Side-chain requirements of an antibody Fv directed at a DUF2171 domain

The site on this DUF2171 domain-containing protein poses a problem of mixed charge. Lysines, an arginine and histidines lie among aspartates and glutamates across strands and loops, with little hydrophobic surface between them. A binder must compensate for the water it strips from these groups, and a charge that suits one may repel its neighbour. All structures and binding outcomes described here are computed, not measured.

Target sequence: MAQAVQSSQIKEHMDVISSDGKKVGAVDHMEGASDIKLTRKDAPDGKHHLIPMAWVDHVDQKVHLNKAANDVTQQWRAA

Starting Fv: VH: EVQLVESGGNLVQPGGSLRLSCEVSGFTVSDYLMSWVRQAPGQGLEWLSIIVPLGGTAYAESVKDRFTISRPDSKNTLYLQMNSLRAEDTGTYFCARERTGGREYMDVWGQGTTVTVSS VL: DIQMTQSPSSLSASVGDRVTITCQASQDIEYYLNWYQQKPGKAPKLLIYGASSLYTGVSSKFSGSGSGTHFTLTISSLQPEDIATYYCQQGEDLPLSFGGGTKVEIK

Predicted complex (target, then binder):
Amino acid sequence: MAQAVQSSQIKEHMDVISSDGKKVGAVDHMEGASDIKLTRKDAPDGKHHLIPMAWVDHVDQKVHLNKAANDVTQQWRAA
Amino acid sequence: EVQLVESGGNLVQPGGSLRLSCEVSGFTVSDYLMSWVRQAPGQGLEWLSIIVPLGGTAYAESVKDRFTISRPDSKNTLYLQMNSLRAEDTGTYFCARERTGGREYMDVWGQGTTVTVSS
Amino acid sequence: DIQMTQSPSSLSASVGDRVTITCQASQDIEYYLNWYQQKPGKAPKLLIYGASSLYTGVSSKFSGSGSGTHFTLTISSLQPEDIATYYCQQGEDLPLSFGGGTKVEIK
């Protein structure tokens, strides 16, 4: 059985990497149990964005998503 | 040593233009969020504009379409182009660096440069 | 846009008094709240970031608390060098915004 990614693995300052290998942001903190809030510094528009835990494929030193960068930036929510 | 030095403040007539400069030393300007903040005489601080490392910009509604923030890569300098100036734009203009230390905050400020818009 | 309402707009207190300044946000800003000190003729100086974190080199007489929409800055024992205007600032969303300021004086 594949082990689900837990929100406790998501740490402040971790790079967030799309499925096509691009940095799309960095973790600010978890917003509740299900959303990752991204930093303003690493955003193209200087705003916080939210991405759901459901988009996380796996975590090592970085958060790796199951979506390509273009899809991430088109579908992420404003925080 | 980290330092920000503003210049270009002057007396100008309504409808005129000025360009403010913020010369940066001790860090690379494009690595940080950089803001302009102004203060009218005897009044509070008003955020005006930001440029982020990836190049995005934003403006306060009070200056949108009249002011332009920029940071040409070759100069390690932040600029604020101010057009269609009004009397209410009179004040001291500061540049500020935002730093991440868990959250974003303006940790380094310049000394300010004074703009007076008067006929 | 997020408005920051700061109170009082001015206060006068005696040397040694504990001073409390409050800041209210028009919507939840979590802990994205910073406090600055500005002395006459000078640039603002950061005191507190992230609602409660003391900036490096700042005296521990300053402390911040709060989250969500209500925040406080406390000066534990007011001294003549603390005469200044104090500003809160939200960093949650653009446009960034400051409170109106609190001018602190000694009686």

Numbering is sequential along each chain and follows no antibody scheme. Binder residues are marked heavy or light. In the starting model, heavy E98 forms a salt bridge with target R40, heavy R103 with target E12 and D28, and light E30 and E92 with target K37. Light Y32 lies against the target's strands, while heavy L33, V52 and L54 and light L94 line the target loop from K41 to K47. Each trial modifies the incumbent, the best design so far, and is compared with it.

In trial 1, light Y32D/L96Y gives a predicted loss of affinity. Light Y32, in CDR-L1, hydrogen-bonds to target D28 and packs against D28, H29, K37 and H48, whereas light L96 only grazes target R40. The variant has no reliable pose. Exchanging the ring for a carboxylate near target D28 is plausibly unfavorable, although the two substitutions cannot be separated.

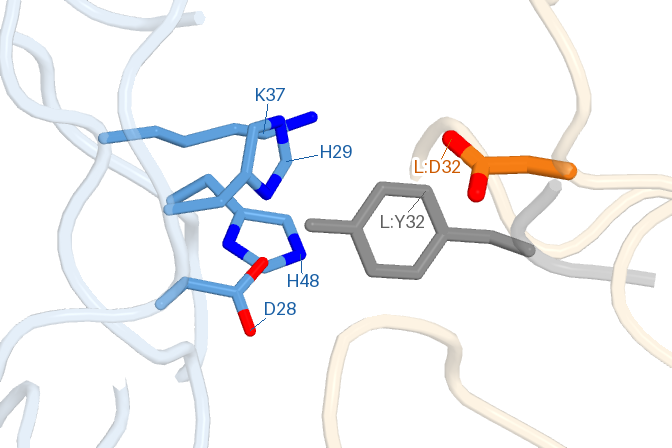
Light Y32D is shown with target D28, H29, K37 and H48, with the old side chain gray, the new one orange and the target residues blue. These views use one predicted model apiece and draw its polar contacts as dashes; only those that persist from model to model count as bonds in the text.

In trial 2, one would expect light D93L/L96V to bind more weakly than the incumbent. These CDR-L3 residues make only marginal contact, light D93 with target K47 and light L96 with target R40. The variant cannot be placed with confidence, and such slight contacts do not explain the loss.

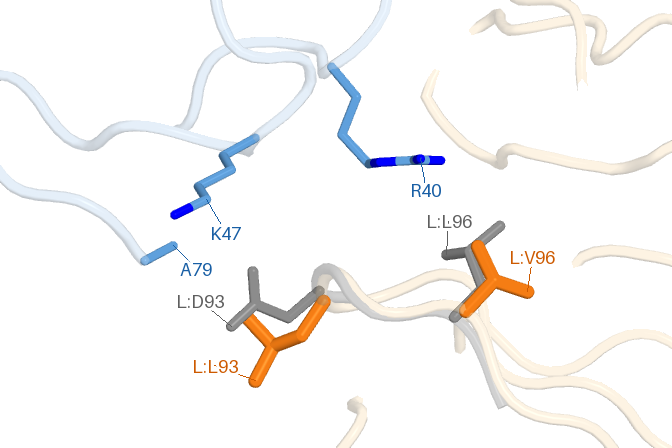
Light D93L/L96V is shown with target R40, K47 and A79.

Carrying heavy T100E/Y105H in trial 3, the binder forms a stronger modelled interaction than the incumbent does. Heavy T100, in CDR-H3, only brushes target H13 and K41, but the longer glutamate packs along K41 and forms a salt bridge with it. Heavy position 105 has no steady contact before or after. Elsewhere, light Y31 gains a hydrogen bond to target D28, and heavy R103 loses its salt bridge to that residue. The new charge pair is the likeliest source of the gain, though it is not tested alone. Both substitutions are carried forward.

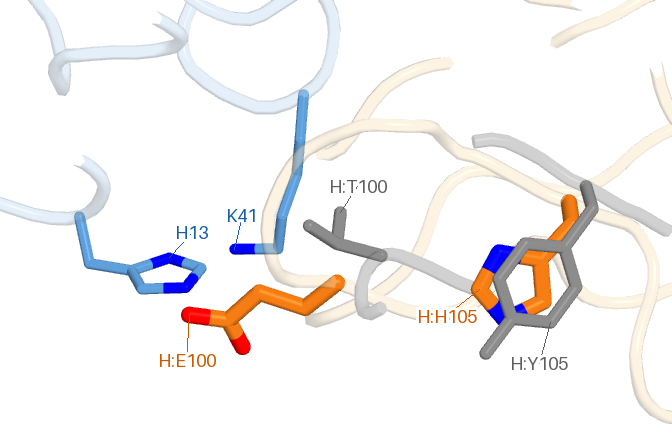
Heavy T100E/Y105H is shown with target H13 and K41.

In trial 4, heavy L33Q/light Y32F gives a large predicted loss. Glutamine puts a polar amide where heavy L33, in CDR-H1, packs against target K41, and phenylalanine lacks the hydroxyl with which light Y32 presumably bonds to target D28. No dependable pose emerges, and either change could be responsible.

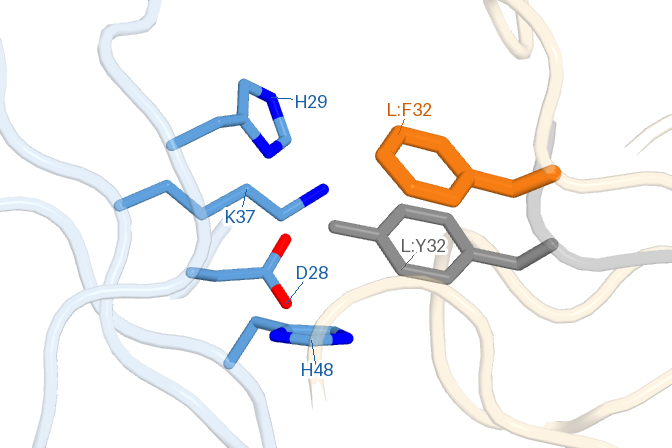
Light Y32F is shown with target D28, H29, K37 and H48.

In trial 5, heavy L33T/light Y32R is expected to bind far more weakly than the incumbent. The shorter threonine scarcely reaches target K41. The arginine forms a salt bridge with target D28, but gives up the ring's packing and brings a positive charge close to target K37. Light G91 gains a backbone hydrogen bond to target R40, while heavy E104 loses its bonds to the backbone of target R40 and K41, and light Y31 its bond to target D28. The added polar contacts apparently do not repay these losses.

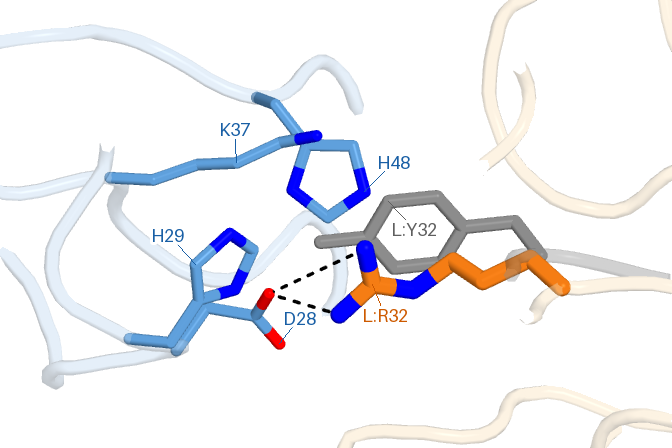
Light Y32R is shown with target D28, H29, K37 and H48.

With heavy E104D/light E30N in trial 6, the computed interaction is much weaker than the incumbent's. Heavy E104 packs against target R40 and hydrogen-bonds to the backbone of R40 and K41. Aspartate, a methylene shorter, trades these contacts for a salt bridge with R40. Light N30 loses the glutamate's salt bridge to target K37 and hydrogen bond to H29, and light Y31 releases target D28 and H29. Both glutamates sit near target carboxylates, yet their contacts seem to outweigh that repulsion.

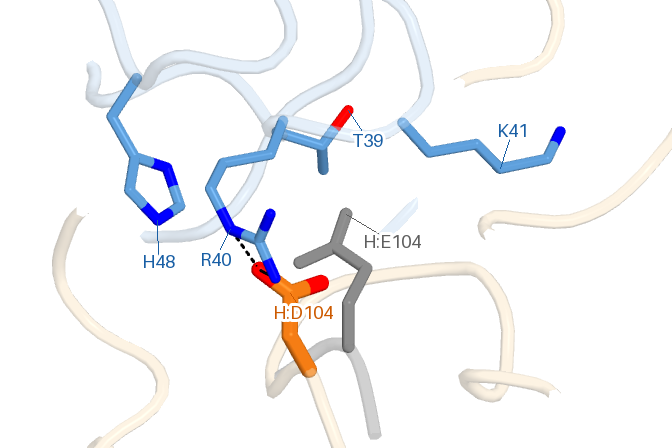
Heavy E104D is shown with target T39, R40, K41 and H48.

In trial 7, heavy G101N/light Y31K gives a predicted gain in affinity. The backbone hydrogen bond from heavy G101 to target H13 gives way to glancing contact with E12 and H13, and light K31 keeps none of the tyrosine's bonds to target D28 and H29. Around them, CDR-H3 redistributes its contacts. Heavy E100 now packs against target T39, heavy R103 against target H29, and the heavy G102 backbone bonds to target E12. Heavy R103 loses its salt bridge to target E12, and heavy E104 its bond to the target K41 backbone. The benefit may therefore be indirect. Both substitutions enter the incumbent.

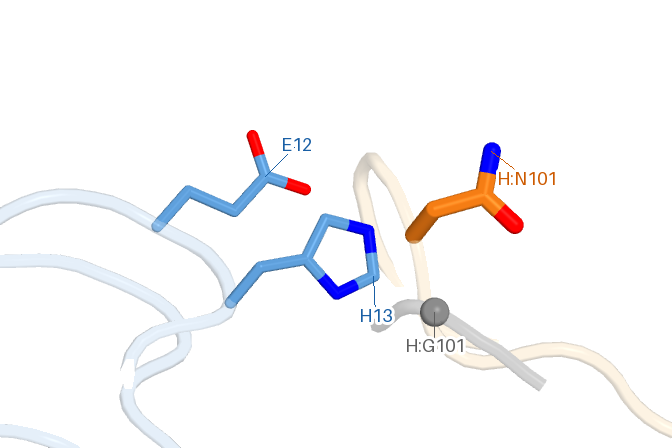
Heavy G101N is shown with target E12 and H13.

In trial 8, one would expect heavy V52F/light E92H to bind much more weakly. The phenylalanine, in CDR-H2, packs against target D45 and G46, where valine only skims the loop. The histidine hydrogen-bonds to target K37 and the A79 backbone, in place of a salt bridge with K37 and a backbone hydrogen bond to H48. Light L94 also loses its packing on target G46 and K47. The missing charge and the disturbed leucine may both contribute.

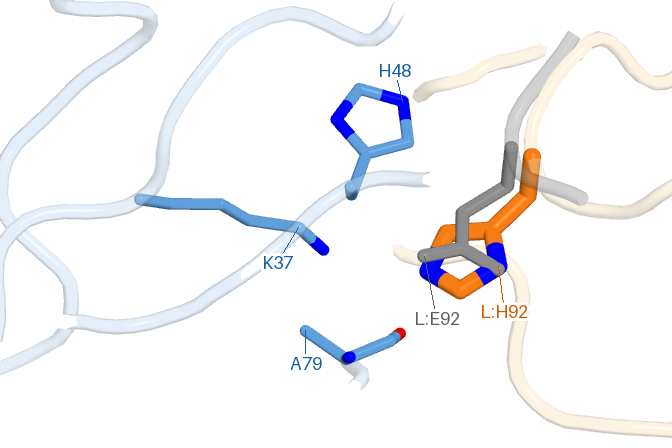
Light E92H is shown with target K37, H48 and A79.

Carrying light L94Q/L96W in trial 9, the binder has a far weaker predicted interaction than the incumbent. Glutamine replaces the leucine resting on target G46 and K47, and tryptophan adds bulk at the edge of target R40. Poorer nonpolar packing and crowding are both plausible, but there is no trustworthy pose to distinguish them.

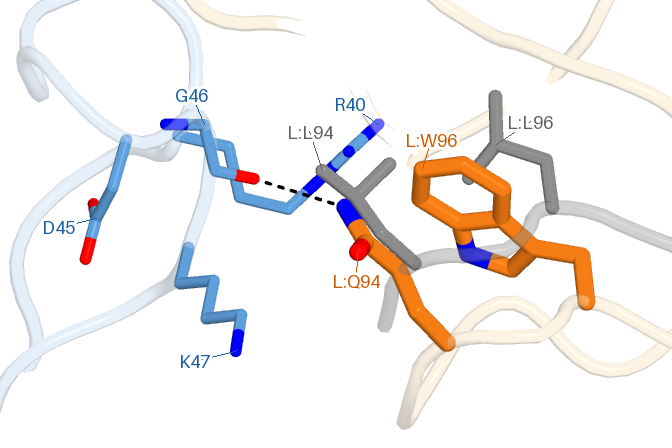
Light L94Q/L96W is shown with target R40, D45, G46 and K47.

In trial 10, heavy G55K/light K31S/light Y55H raises the predicted affinity. None of these positions, in CDR-H2, CDR-L1 and CDR-L2 respectively, holds a steady contact before or after. Heavy R103 gains packing against target D28, but the contacts otherwise leave the improvement unexplained. All three substitutions are kept, so serine supersedes the lysine from trial 7.

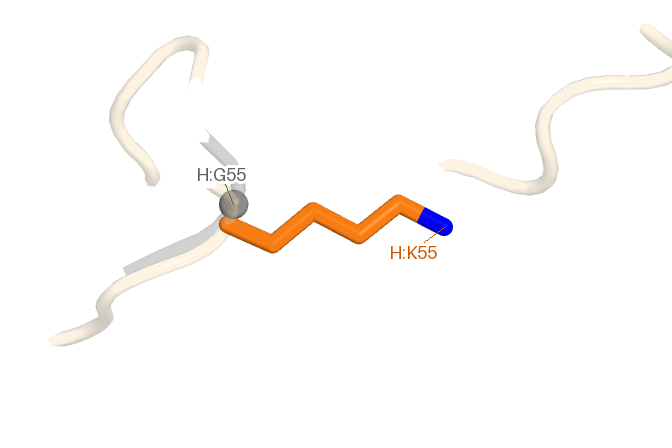
Heavy G55K is shown, with no target residue near enough to be drawn.

In trial 11, light Y32W/L94G is expected to bind far more weakly than the incumbent. Tryptophan is larger than tyrosine and lacks its hydroxyl, so it may fit poorly among target D28, H29, K37 and H48. Glycine removes the side chain that covers target G46 and K47. The variant's placement is too uncertain to confirm either effect.

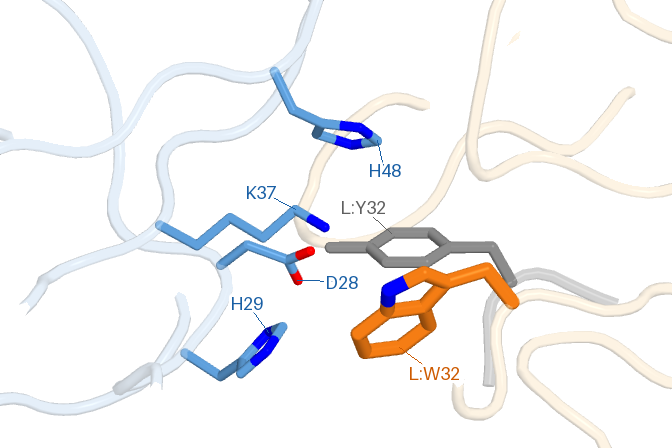
Light Y32W is laid onto the earlier design's pose, with target D28, H29, K37 and H48.

With heavy L54Y/light E92N in trial 12, the modelled interaction falls far below the incumbent's. The tyrosine packs against target D42 instead of P44. The asparagine keeps the backbone bond to target H48 but reduces the salt bridge with K37 to a hydrogen bond. Heavy D31 gains a backbone bond to target K41, and light L94 loses its packing on target K47. As in trial 8, the result suggests that a neutral partner serves target K37 less well than a carboxylate.

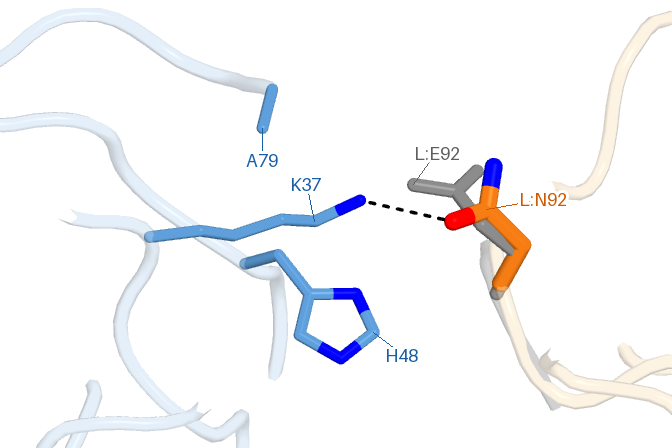
Light E92N is shown with target K37, H48 and A79.

In trial 13, heavy Y32S/L33R gives a large loss of predicted affinity. Heavy Y32 has no steady target contact, whereas heavy L33 packs against both target R40 and K41 in the incumbent. An arginine there would face like charges, although without a reliable pose repulsion remains an inference.

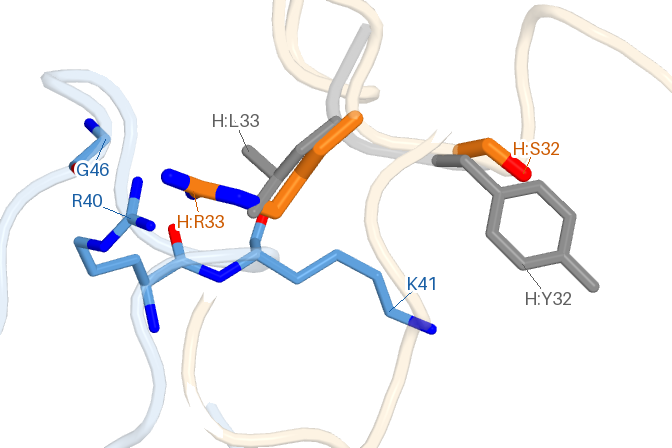
Heavy Y32S/L33R is laid onto the earlier design's pose, with target R40, K41 and G46.

In trial 14, one would expect heavy L33I/light L94F to bind more weakly than the incumbent. Isoleucine preserves the packing against target R40 and K41. Phenylalanine still covers target G46 and K47 and also reaches R40, and heavy V52 gains packing on target G46. The contacts do not account for the loss.

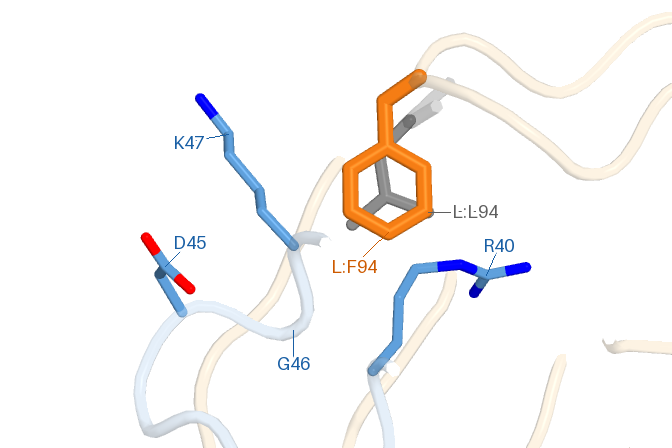
Light L94F is shown with target R40, D45, G46 and K47.

Carrying heavy L33F/light E30G in trial 15, the binder forms a much weaker computed interaction. The rigid ring may be too large for the leucine's place against target R40 and K41, and glycine removes the carboxylate that engages target K37 and H29. The model settles on no clear binding mode.

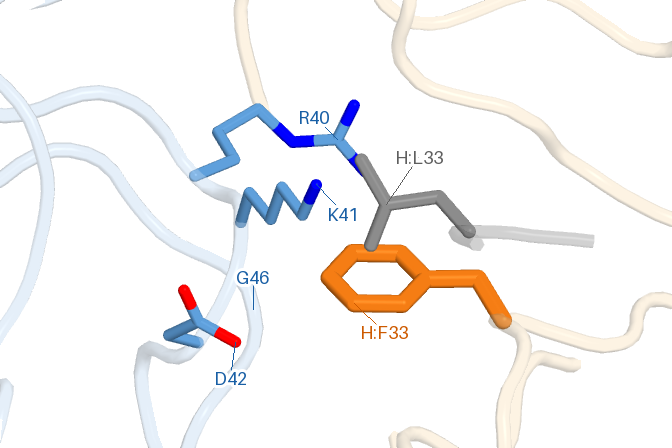
Heavy L33F is shown with target R40, K41, D42 and G46.

In trial 16, heavy L33K/N101K sharply lowers the predicted affinity. Heavy N101 only brushes target E12 and H13, while lysine at heavy 33 would put a positive charge beside target R40 and K41. No firm pose is obtained, but the result is consistent with the repulsion inferred in trial 13.

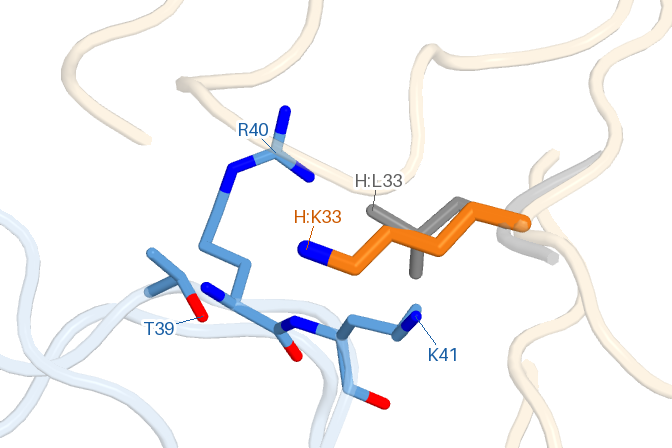
Heavy L33K is laid onto the earlier design's pose, with target T39, R40 and K41.

In trial 17, heavy E100Q/E104Y is expected to bind far more weakly than the incumbent. Glutamine keeps the length of heavy E100 but cannot form its salt bridge with target K41. Tyrosine replaces a glutamate that packs against target R40 and H48 and hydrogen-bonds to H48 and the R40 backbone. The variant cannot be positioned reliably, and removing both acids from beside this basic stretch is a likely cause.

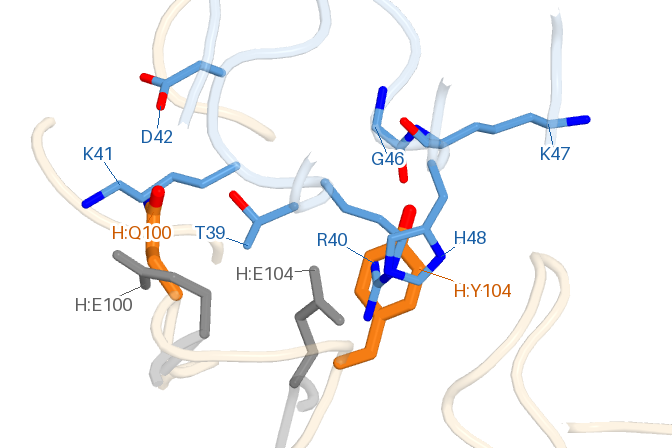
Heavy E100Q/E104Y is laid onto the earlier design's pose, with target residues including T39, R40, K41 and H48.

The best design overall is the incumbent from trial 10, which is predicted to bind far better than the starting Fv. It carries heavy G55K/T100E/G101N/Y105H and light Y31S/Y55H, and its interface is modelled with confidence.

Final Fv: VH: EVQLVESGGNLVQPGGSLRLSCEVSGFTVSDYLMSWVRQAPGQGLEWLSIIVPLKGTAYAESVKDRFTISRPDSKNTLYLQMNSLRAEDTGTYFCARERENGREHMDVWGQGTTVTVSS VL: DIQMTQSPSSLSASVGDRVTITCQASQDIESYLNWYQQKPGKAPKLLIYGASSLHTGVSSKFSGSGSGTHFTLTISSLQPEDIATYYCQQGEDLPLSFGGGTKVEIK

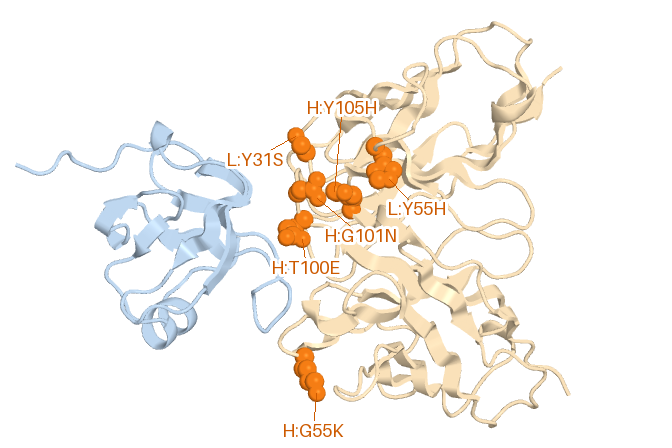
The whole final complex is shown with the target pale blue, the binder pale orange and the side chains that differ from the start as orange spheres.

For this target, the predictions favor glutamates facing the basic residues: heavy E98 and E104 at target R40, heavy E100 at target K41, and light E30 and E92 at target K37. On the acidic side, heavy R103 pairs with target D28 and the heavy G102 backbone bonds to target E12. They favor tyrosine at light 32, where it combines a hydrogen bond to target D28 with packing across H29, K37 and H48. Leucines suit the loop, with heavy L33 against target R40 and K41, heavy L54 against target P44, and light L94 against target G46 and K47.

Because every trial combines substitutions, the preference at any single position is inferred. Taken together, the predictions argue against neutralizing or shortening the interface glutamates, replacing light Y32 even with another aromatic residue, and putting polar, positive or bulkier side chains in place of the contact leucines. They favor keeping that core and varying its rim, particularly in CDR-H3, although a marginal contact does not guarantee tolerance: every variant that alters light L96 is predicted to bind more weakly.